A phenylalanine on a helix near the C-terminal end of the target stood out at this site, its ring surrounded by side chains of the starting binder. The target was the 30S ribosome-binding factor RbfA from Helicobacter, and the binder was a 66-residue helical minibinder.

Target sequence: MQSRVIQQKREAFLKEIINEVFSSLHNEELNTLEIVDVRCSRGKYSAKIFIEASRLSKTQKQNIQKEFKRAKPFIQSSILHASKWFNAPKLILCFDSALQRQNKLDMIFAQISSERDDKGIA

Starting binder: SPYGPLSKKELFIRLVELLMEGREEEARRLFMANGYSAEEGQRFVDLYRREPESLESLRRAFKAEQ

The predicted pose of the binder on its target:
């Protein structure tokens, strides 16, 4: 319970730093991204950066990944400096779209659905 | 409800918020007030107990949509 609260505070802190770092980049493919959420591992080993992707094409996503890979060492260094952590987390860029979110929601409700036993006469 | 049944998304957000506060009985009652069975409500509570971070992340993503 307390570890989850600490984890949530860590993720909120990291999201603020990542927002600032991305927005300060000169790269227009990266500095315009909308960061929806940041989730990190309990040991701060890795961090997933969830990007709003409803209006991004497949080609745009691929290009963003390429630009992110090139910028990753700088982004990690900036995070390390701002956070004062001993190590920067491994960064993973994840695209999160309205369709994907709706599909996840639908799967959850399907998973909990009551079973119907319809023996049918015809 | 005085405003009609919640959409699936709105219901999900409210259920996860209640469960984040440990209010499981209220979450089950909210589920049933929106037309789902008690069994479905309990399955959702059990799902949250197994995968709280996954459901909380989806809630945050929906809240960010505006």
């Amino acid at each position: 319970m307390q570890s989850r609260v600490i984890q949530q505070k860590r993720e909120a802190f990291l999201k603020e730093i990542i927002n600032e770092v991305f927005s300060s980049l000169h790269n227009e493919e990266l500095n315009t991204l909308e960061i929806v959420d940041v989730r990190c591992s309990r040991g701060k080993y890795s961090a997933k950066i969830f990007i709003e992707a409803s209006r991004l094409s497949k080609t745009q996503k691929q290009n963003i990944q390429k630009e992110f890979k090139r910028a990753k060492p700088f982004i990690q260094s900036s995070i390390l400096h701002a956070s004062k952590w001993f190590n920067a987390p491994k960064l993973i860029l994840c695209f999160d779209s309205a369709l994907q979110r709706q599909n996840k929601l639908d799967m959850i409700f399907a998973q909990i659905s009551s079973e119907r036993d319809d023996k049918g006469i015809a | 409800s005085p405003y009609g049944p919640l959409s699936k998304k709105e219901l999900f957000i409210r259920l996860v918020e209640l469960l984040m506060e440990g209010r499981e009985e209220e979450a089950r009652r909210l589920f049933m007030a929106n037309g789902y069975s008690a069994e479905e409500g309990q399955r959702f509570v059990d799902l949250y107990r197994r995968e709280p971070e996954s459901l909380e992340s989806l809630r945050r993503a929906f809240k960010a949509e505006q």

All structures were computed, and every change in binding was a prediction that no experiment confirmed.

That phenylalanine, Phe109, formed a hydrophobic stripe with the target's Leu105, Ile108 and Ile112, covered mainly by the binder's first three helices. The binder's fourth helix lay against the target's Arg101 and Lys104 and reached a strand carrying Asp37 and Arg39. Each variant was made from the best design so far, called the template, and compared with it.

## Variant 1: R43E

R43E was predicted to bind about as tightly as the starting design and was not kept. Arg43, in the binder's third helix, had rested on the target's Ile112 and hydrogen-bonded to its backbone. Glutamate still touched Ile112 but lost that bond and sat near the like charge of the target's Glu115. The contacts did not explain why this cost so little.

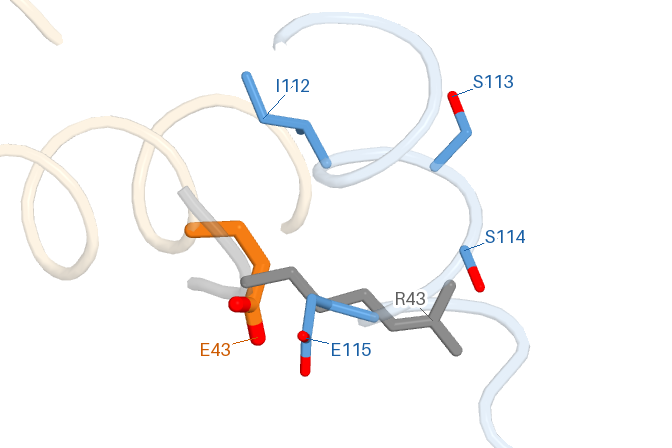
R43E near the target's Ile112 and Glu115, with the old side chain in gray, the new one in orange and target residues in blue. Only one of the repeated predictions is pictured each time, with dashes for its possible hydrogen bonds; a bond that most other predictions lack is treated as absent in the text.

## Variant 2: F62L

With F62L, predicted binding was essentially unchanged, and the starting design remained the template. Leucine in the fourth helix lay against the target's Arg101 and Leu105, just as phenylalanine had. The position seemed to need hydrophobic bulk more than an aromatic ring.

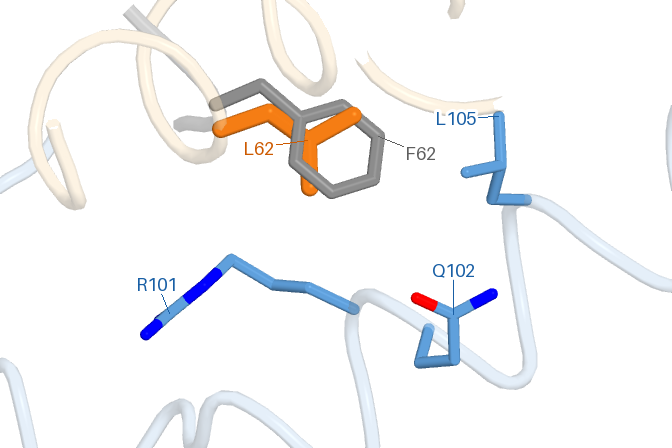
F62L beside the target's Arg101, Gln102 and Leu105.

## Variant 3: E53Y

E53Y was predicted to bind much more weakly and was discarded. Glu53, in the fourth helix, had only grazed the target's Arg39. The variant could not be placed reliably on the target, so its contacts offered no explanation. Losing a negative charge near the arginine, or adding a bulky ring, may have contributed.

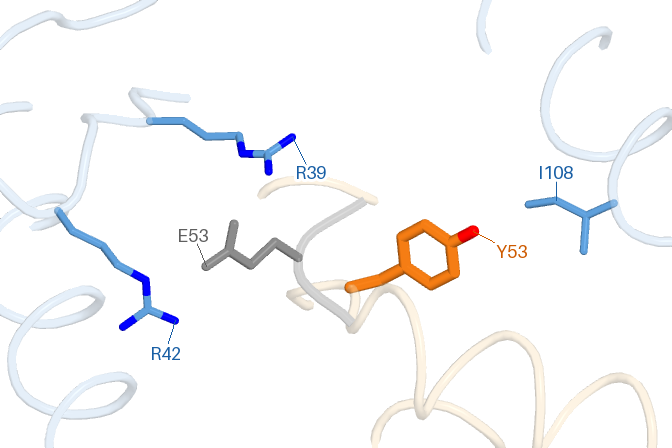
E53Y, with the variant laid onto the earlier design's pose, shown with the target's Arg39, Arg42 and Ile108.

## Variant 4: S57H/R60K

The pair S57H/R60K, both in the fourth helix, was predicted to bind more tightly and became the template. Ser57 had hydrogen-bonded to the target's Asp37 and touched Arg39. Histidine reached further, bonding to both Asp37 and Asp96 while lying against the target's Phe50, which suited a ring that is both flat and polar. Lys60 preserved the salt bridge to Asp37 without Arg60's close approach to the positive Arg39.

Elsewhere, the binder's Glu53 settled against the target's Arg39, Cys40 and Ser41, while its Lys8 lost a salt bridge to Asp106. This variant alone could not divide the credit between the substitutions.

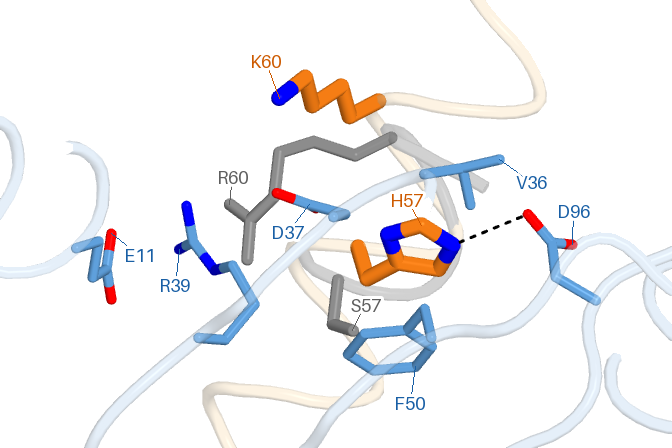
S57H/R60K among the target's Asp37, Arg39, Phe50 and Asp96.

## Variant 5: K8E/L47M

Weaker binding was predicted for K8E/L47M, so neither substitution was retained. Glu8, in the first helix, still touched the target's Phe109 as lysine had, but brought a negative charge close to Asp106. Met47, in the third helix, kept leucine's contact with the target's Ile108 and also reached Gln111. Charge repulsion was the likelier cause, although neither change was tested alone.

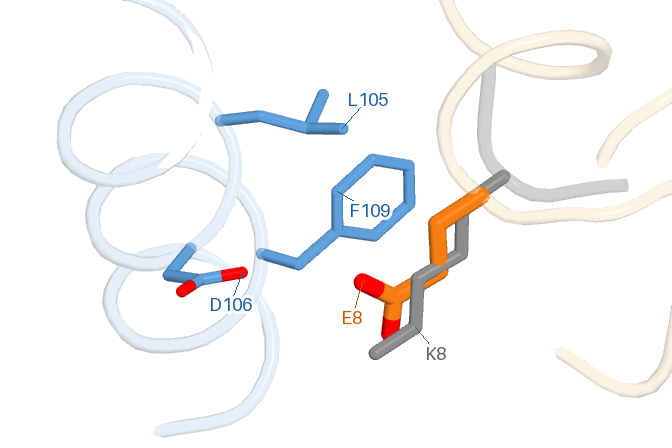
K8E next to the target's Leu105, Asp106 and Phe109.

## Variant 6: R50T/H57F

R50T/H57F was predicted to bind more weakly than the template and was set aside. Position 50, in the third helix, had no stable contact with the target before or after. Phe57 lay against the target's Asp37, Phe50 and Asp96, but its ring could not hydrogen-bond to either aspartate. Covering carboxylates without giving them a partner plausibly cost affinity in the model, though R50T may have played a part.

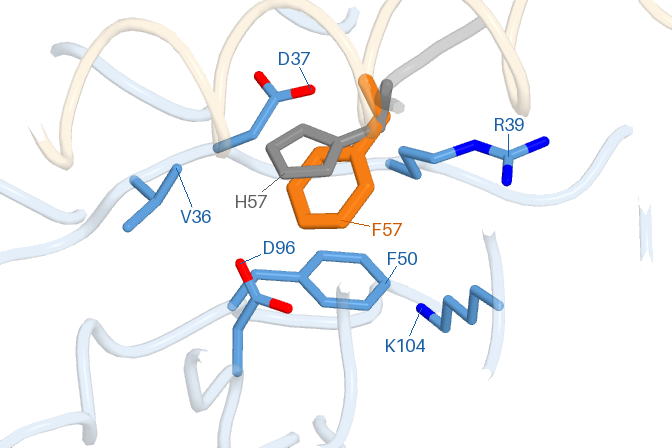
H57F facing the target's Asp37, Phe50 and Asp96.

## Variant 7: R14A/H57S

For R14A/H57S the prediction was weaker binding, and the template stayed. Neither arginine nor alanine at position 14, in the first helix, engaged the target consistently. Ser57 hydrogen-bonded to the target's Asp37 and Arg39 but gave up histidine's contacts with Phe50 and Asp96. Its short reach offered a likely reason, with the effect of R14A unresolved.

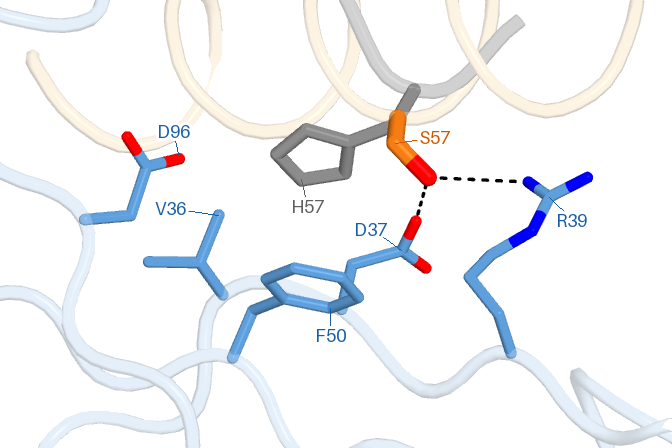
H57S with the target's Asp37, Arg39, Phe50 and Asp96.

## Variant 8: L55M

L55M was predicted to bind more tightly and was carried forward as the new template. Leu55, in the fourth helix, had only brushed the target's Ile108, whereas the longer, flexible methionine rested firmly on it. The binder's Phe12 also gained contact with Ile108 and Phe44 with Ile112, while Arg43 bonded to the backbone of the target's Ser113. Fuller coverage of the hydrophobic stripe probably accounted for the gain.

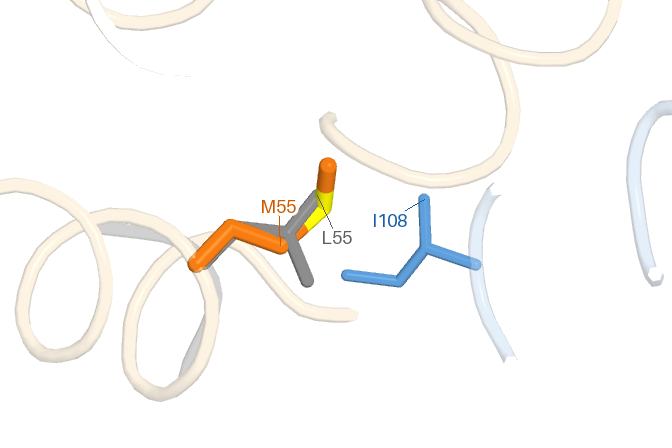
L55M beside the target's Ile108.

## Variant 9: A61G

A61G gave a design predicted to bind more weakly, and it was dropped. The methyl group of Ala61, in the fourth helix, had sat against the target's Arg101, which glycine hardly reached. Glycine also tends to destabilize helices, so both packing and rigidity may have suffered.

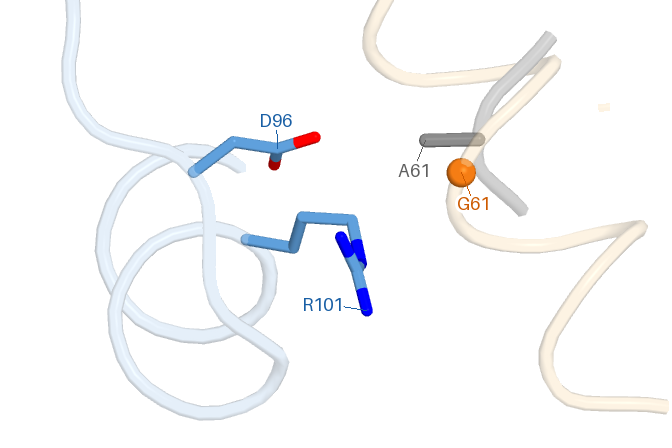
A61G near the target's Asp96 and Arg101.

## Variant 10: A61G/A64M

The combination A61G/A64M was predicted to bind far more weakly and was not adopted. Gly61 again lost most of the contact with the target's Arg101. Position 64, a turn further along the helix, found no lasting partner as either alanine or methionine. The binder's Met55 came off the target's Ile108, and His57 no longer lay against Asp96. The drop exceeded that of A61G alone, suggesting that Met64 added a penalty.

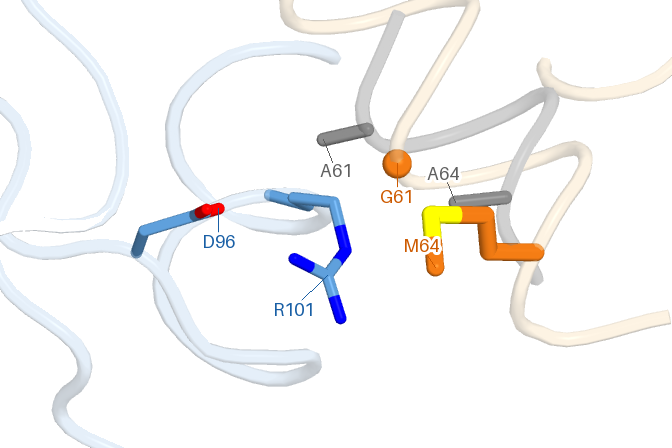
A61G/A64M, shown with the target's Asp96 and Arg101.

## Variant 11: A64M

On its own, A64M was predicted to bind more weakly, leaving the template unchanged. Methionine reached the target's Val36, which alanine had not. However, the binder's Met55 lost Ile108, its Ser54 lost a hydrogen bond to the target's Lys48, and its Met20 lost a backbone bond to Arg4. The larger side chain may have shifted the binder, trading established contacts for a peripheral one.

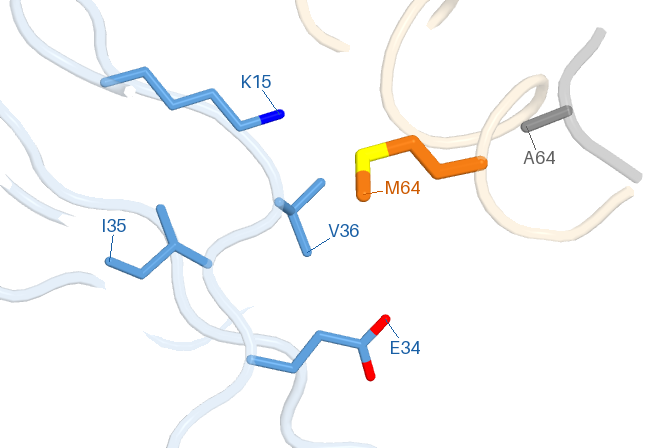
A64M alongside the target's Glu34, Ile35 and Val36.

## Variant 12: N34Q/A64M

N34Q/A64M was also predicted to bind more weakly and was passed over. Position 34, in the binder's second helix, made no consistent target contact with either amide side chain. Met64 touched the target's Glu34 and Val36, yet the binder again lost the contacts of Met55 with Ile108 and Ser54 with Lys48. Extra contact at the edge evidently did not compensate.

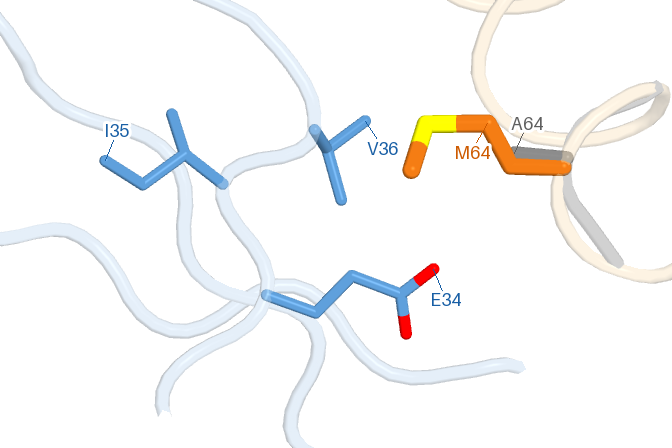
A64M near the target's Glu34, Ile35 and Val36, with the old binder laid onto the new pose.

## Variant 13: E17D/A64M

With E17D/A64M, the design was predicted to bind much more weakly, and it was rejected. Neither position 17, in the first helix, nor position 64 held a target contact before or after, and the binder's Met55 once more left Ile108. The contacts did not account for the size of the drop. Aspartate favors helices less than glutamate does, which might have added to the cost of Met64.

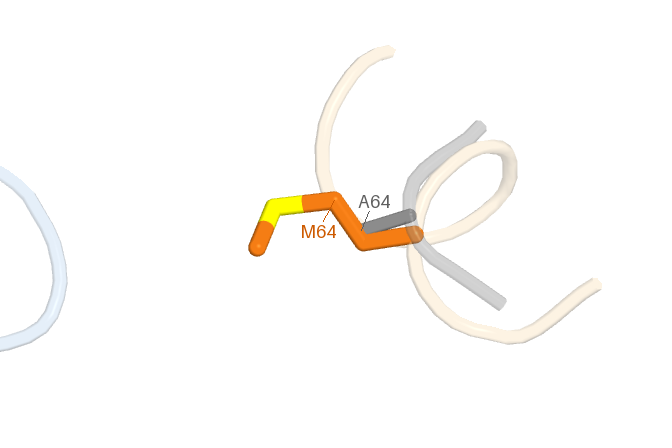
A64M, with no target residue close enough to be drawn.

## Variant 14: E17D/M55L

E17D/M55L was predicted to bind more weakly, so Glu17 and Met55 stayed. Asp17 again made no stable target contact. Leu55 did touch the target's Ile108 this time, but the binder's Phe12 lost that residue and Arg43 lost its bond to the Ser113 backbone. Both contacts had arrived with L55M, consistent with methionine helping to seat the binder, although E17D could have shared the blame.

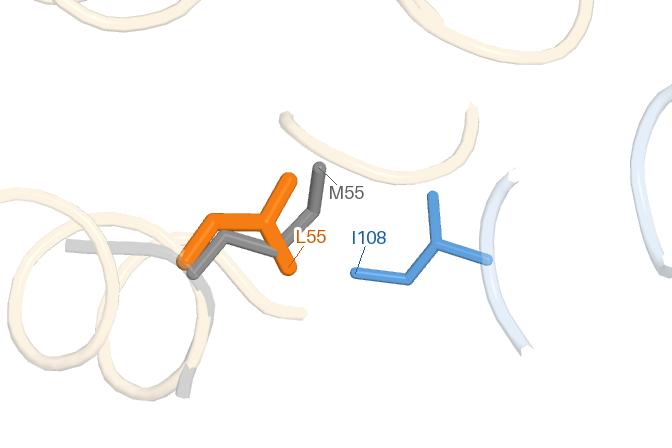
M55L beside the target's Ile108.

## Variant 15: H57Y

Predicted binding stayed about level with H57Y, and histidine was retained. Tyrosine lay against the target's Val36, Asp37 and Phe50 and hydrogen-bonded to Asp96, though no longer to Asp37. Unlike phenylalanine, it offered a ring with a hydrogen-bond donor, which may be why it could stand in for histidine. The binder's Met55 lost Ile108 here too, so that loss alone did not always signal weaker predicted binding.

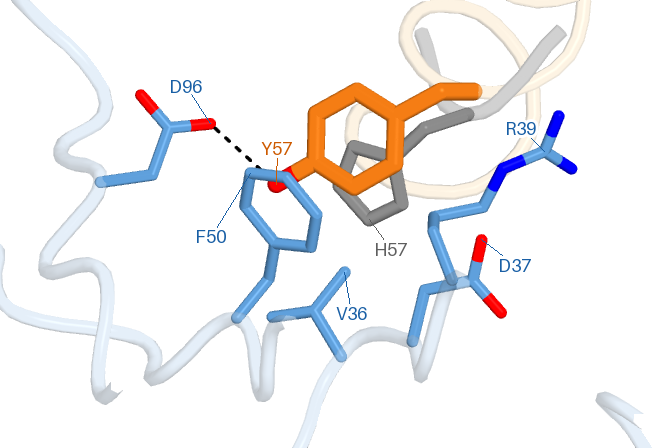
H57Y among the target's Val36, Asp37, Phe50 and Asp96.

## Variant 16: H57S

The single substitution H57S was predicted to bind far more weakly and was not kept. Serine held on to the target's Asp37 and Arg39 but reached neither Phe50 nor Asp96. The binder also lost Ser54's bond to the target's Lys48 and Glu56's salt bridge to Arg39. With Lys60 still in place, this variant isolated the value of His57 and suggested that it had driven much of the gain from S57H/R60K.

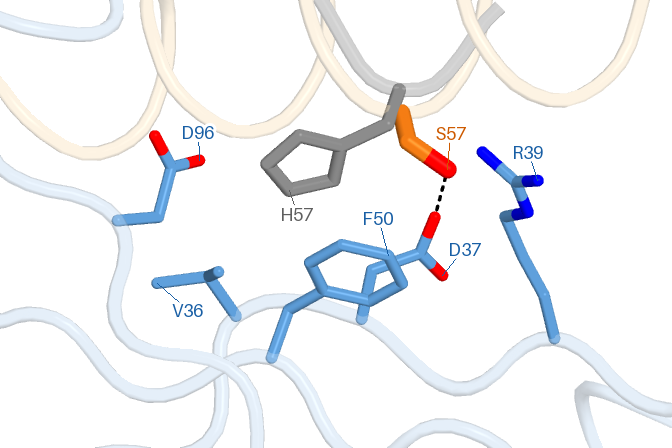
H57S facing the target's Asp37, Arg39, Phe50 and Asp96.

## Variant 17: E25D

E25D made no appreciable difference to predicted binding, and the template stood. Position 25, in the second helix, had no lasting contact with the target in either form. Shortening the side chain kept its charge and left the interface as it was.

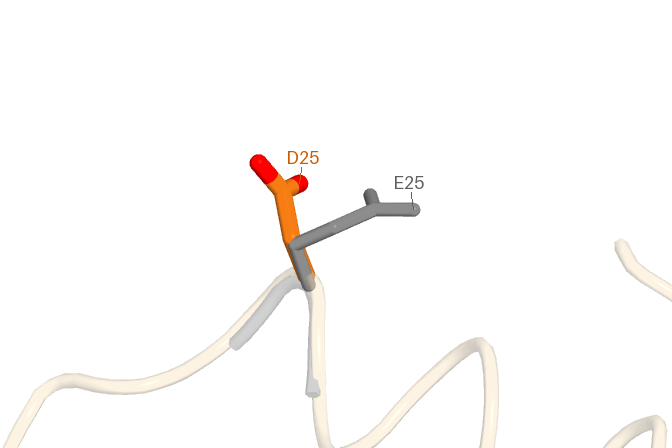
E25D, with no target residue near enough to be drawn.

## Variant 18: L11F/L58M

L11F/L58M was predicted to bind more tightly and took over as the template. Phe11, in the first helix, replaced leucine against the target's Phe109, allowing contact between aromatic rings. In the fourth helix, Leu58 had lain on the target's Arg101 and Lys104, whereas Met58 lay on Lys104, Leu105 and Ile108, further onto the hydrophobic stripe.

The binder's Phe12 moved from Ile108 to Phe109, and Lys8 regained its salt bridge to the target's Asp106, while Arg43 lost its bond to Ser113. Better hydrophobic packing was a reasonable explanation, but neither substitution was tested separately.

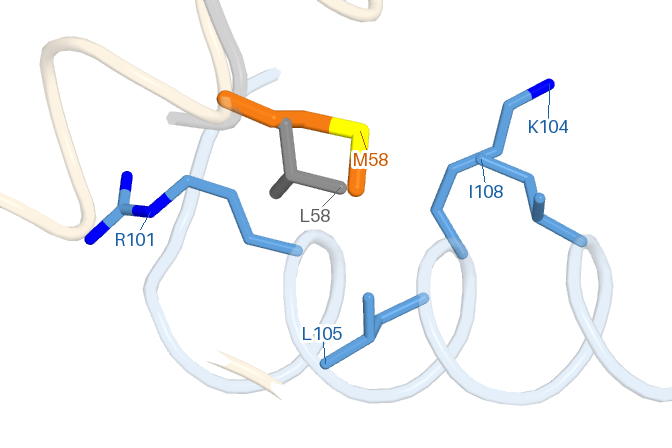
L58M against the target's Arg101, Lys104, Leu105 and Ile108.

## Variant 19: S7N

S7N was predicted to bind about as well as the template and was not adopted. Position 7, in the loop before the first helix, held no stable target contact as serine or asparagine, so the exchange of small polar residues had little to act on.

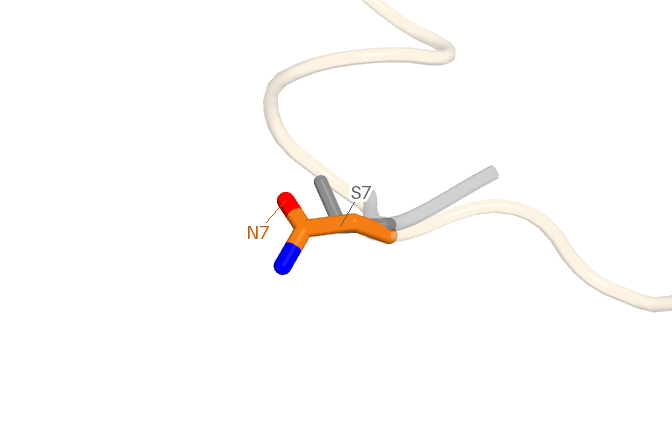
S7N, with no target residue close enough to be shown.

## The final design

The best design overall was variant 18, which carried L11F/L55M/S57H/L58M/R60K. It was predicted to bind much more tightly than the starting binder, and its interface was modelled with confidence.

Final binder: SPYGPLSKKEFFIRLVELLMEGREEEARRLFMANGYSAEEGQRFVDLYRREPESMEHMRKAFKAEQ

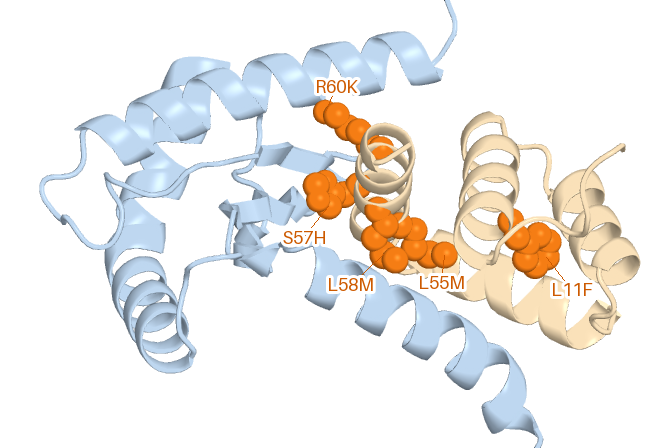
The whole final complex, with the target in pale blue, the binder in pale orange and the side chains that differ from the start as orange spheres.

## What this target wants from a binder

The predictions favored thorough hydrophobic cover of the target's Leu105, Ile108, Phe109 and Ile112. The binder's Phe11, Phe12, Phe31 and Tyr36 gathered around Phe109, while Phe44, Leu47, Met55 and Met58 covered Ile108. Methionine outperformed leucine at position 55; Phe11 and Met58 were supported only as a pair. Position 62 accepted leucine or phenylalanine, and position 61 did better with alanine than glycine against the target's Arg101.

On the target's strands, the predictions favored a ring able to donate a hydrogen bond at binder position 57. Histidine or tyrosine could lie on Phe50 and bond to Asp96. Complementary charges bordered these patches, pairing the binder's Lys8 with Asp106, Glu56 with Arg39, Lys60 with Asp37 and Glu65 with Arg101. The binder's Arg43 paired with Glu115, though glutamate was tolerated in its place.

The predictions argued against serine at position 57, tyrosine in place of Glu53, glycine at 61 and methionine at 64, even where that methionine added contacts. Phenylalanine at 57, glutamate at 8 and aspartate at 17 were also disfavored, but only in combination with other substitutions. Conservative changes at positions 7 and 25, away from the interface, offered no predicted gain.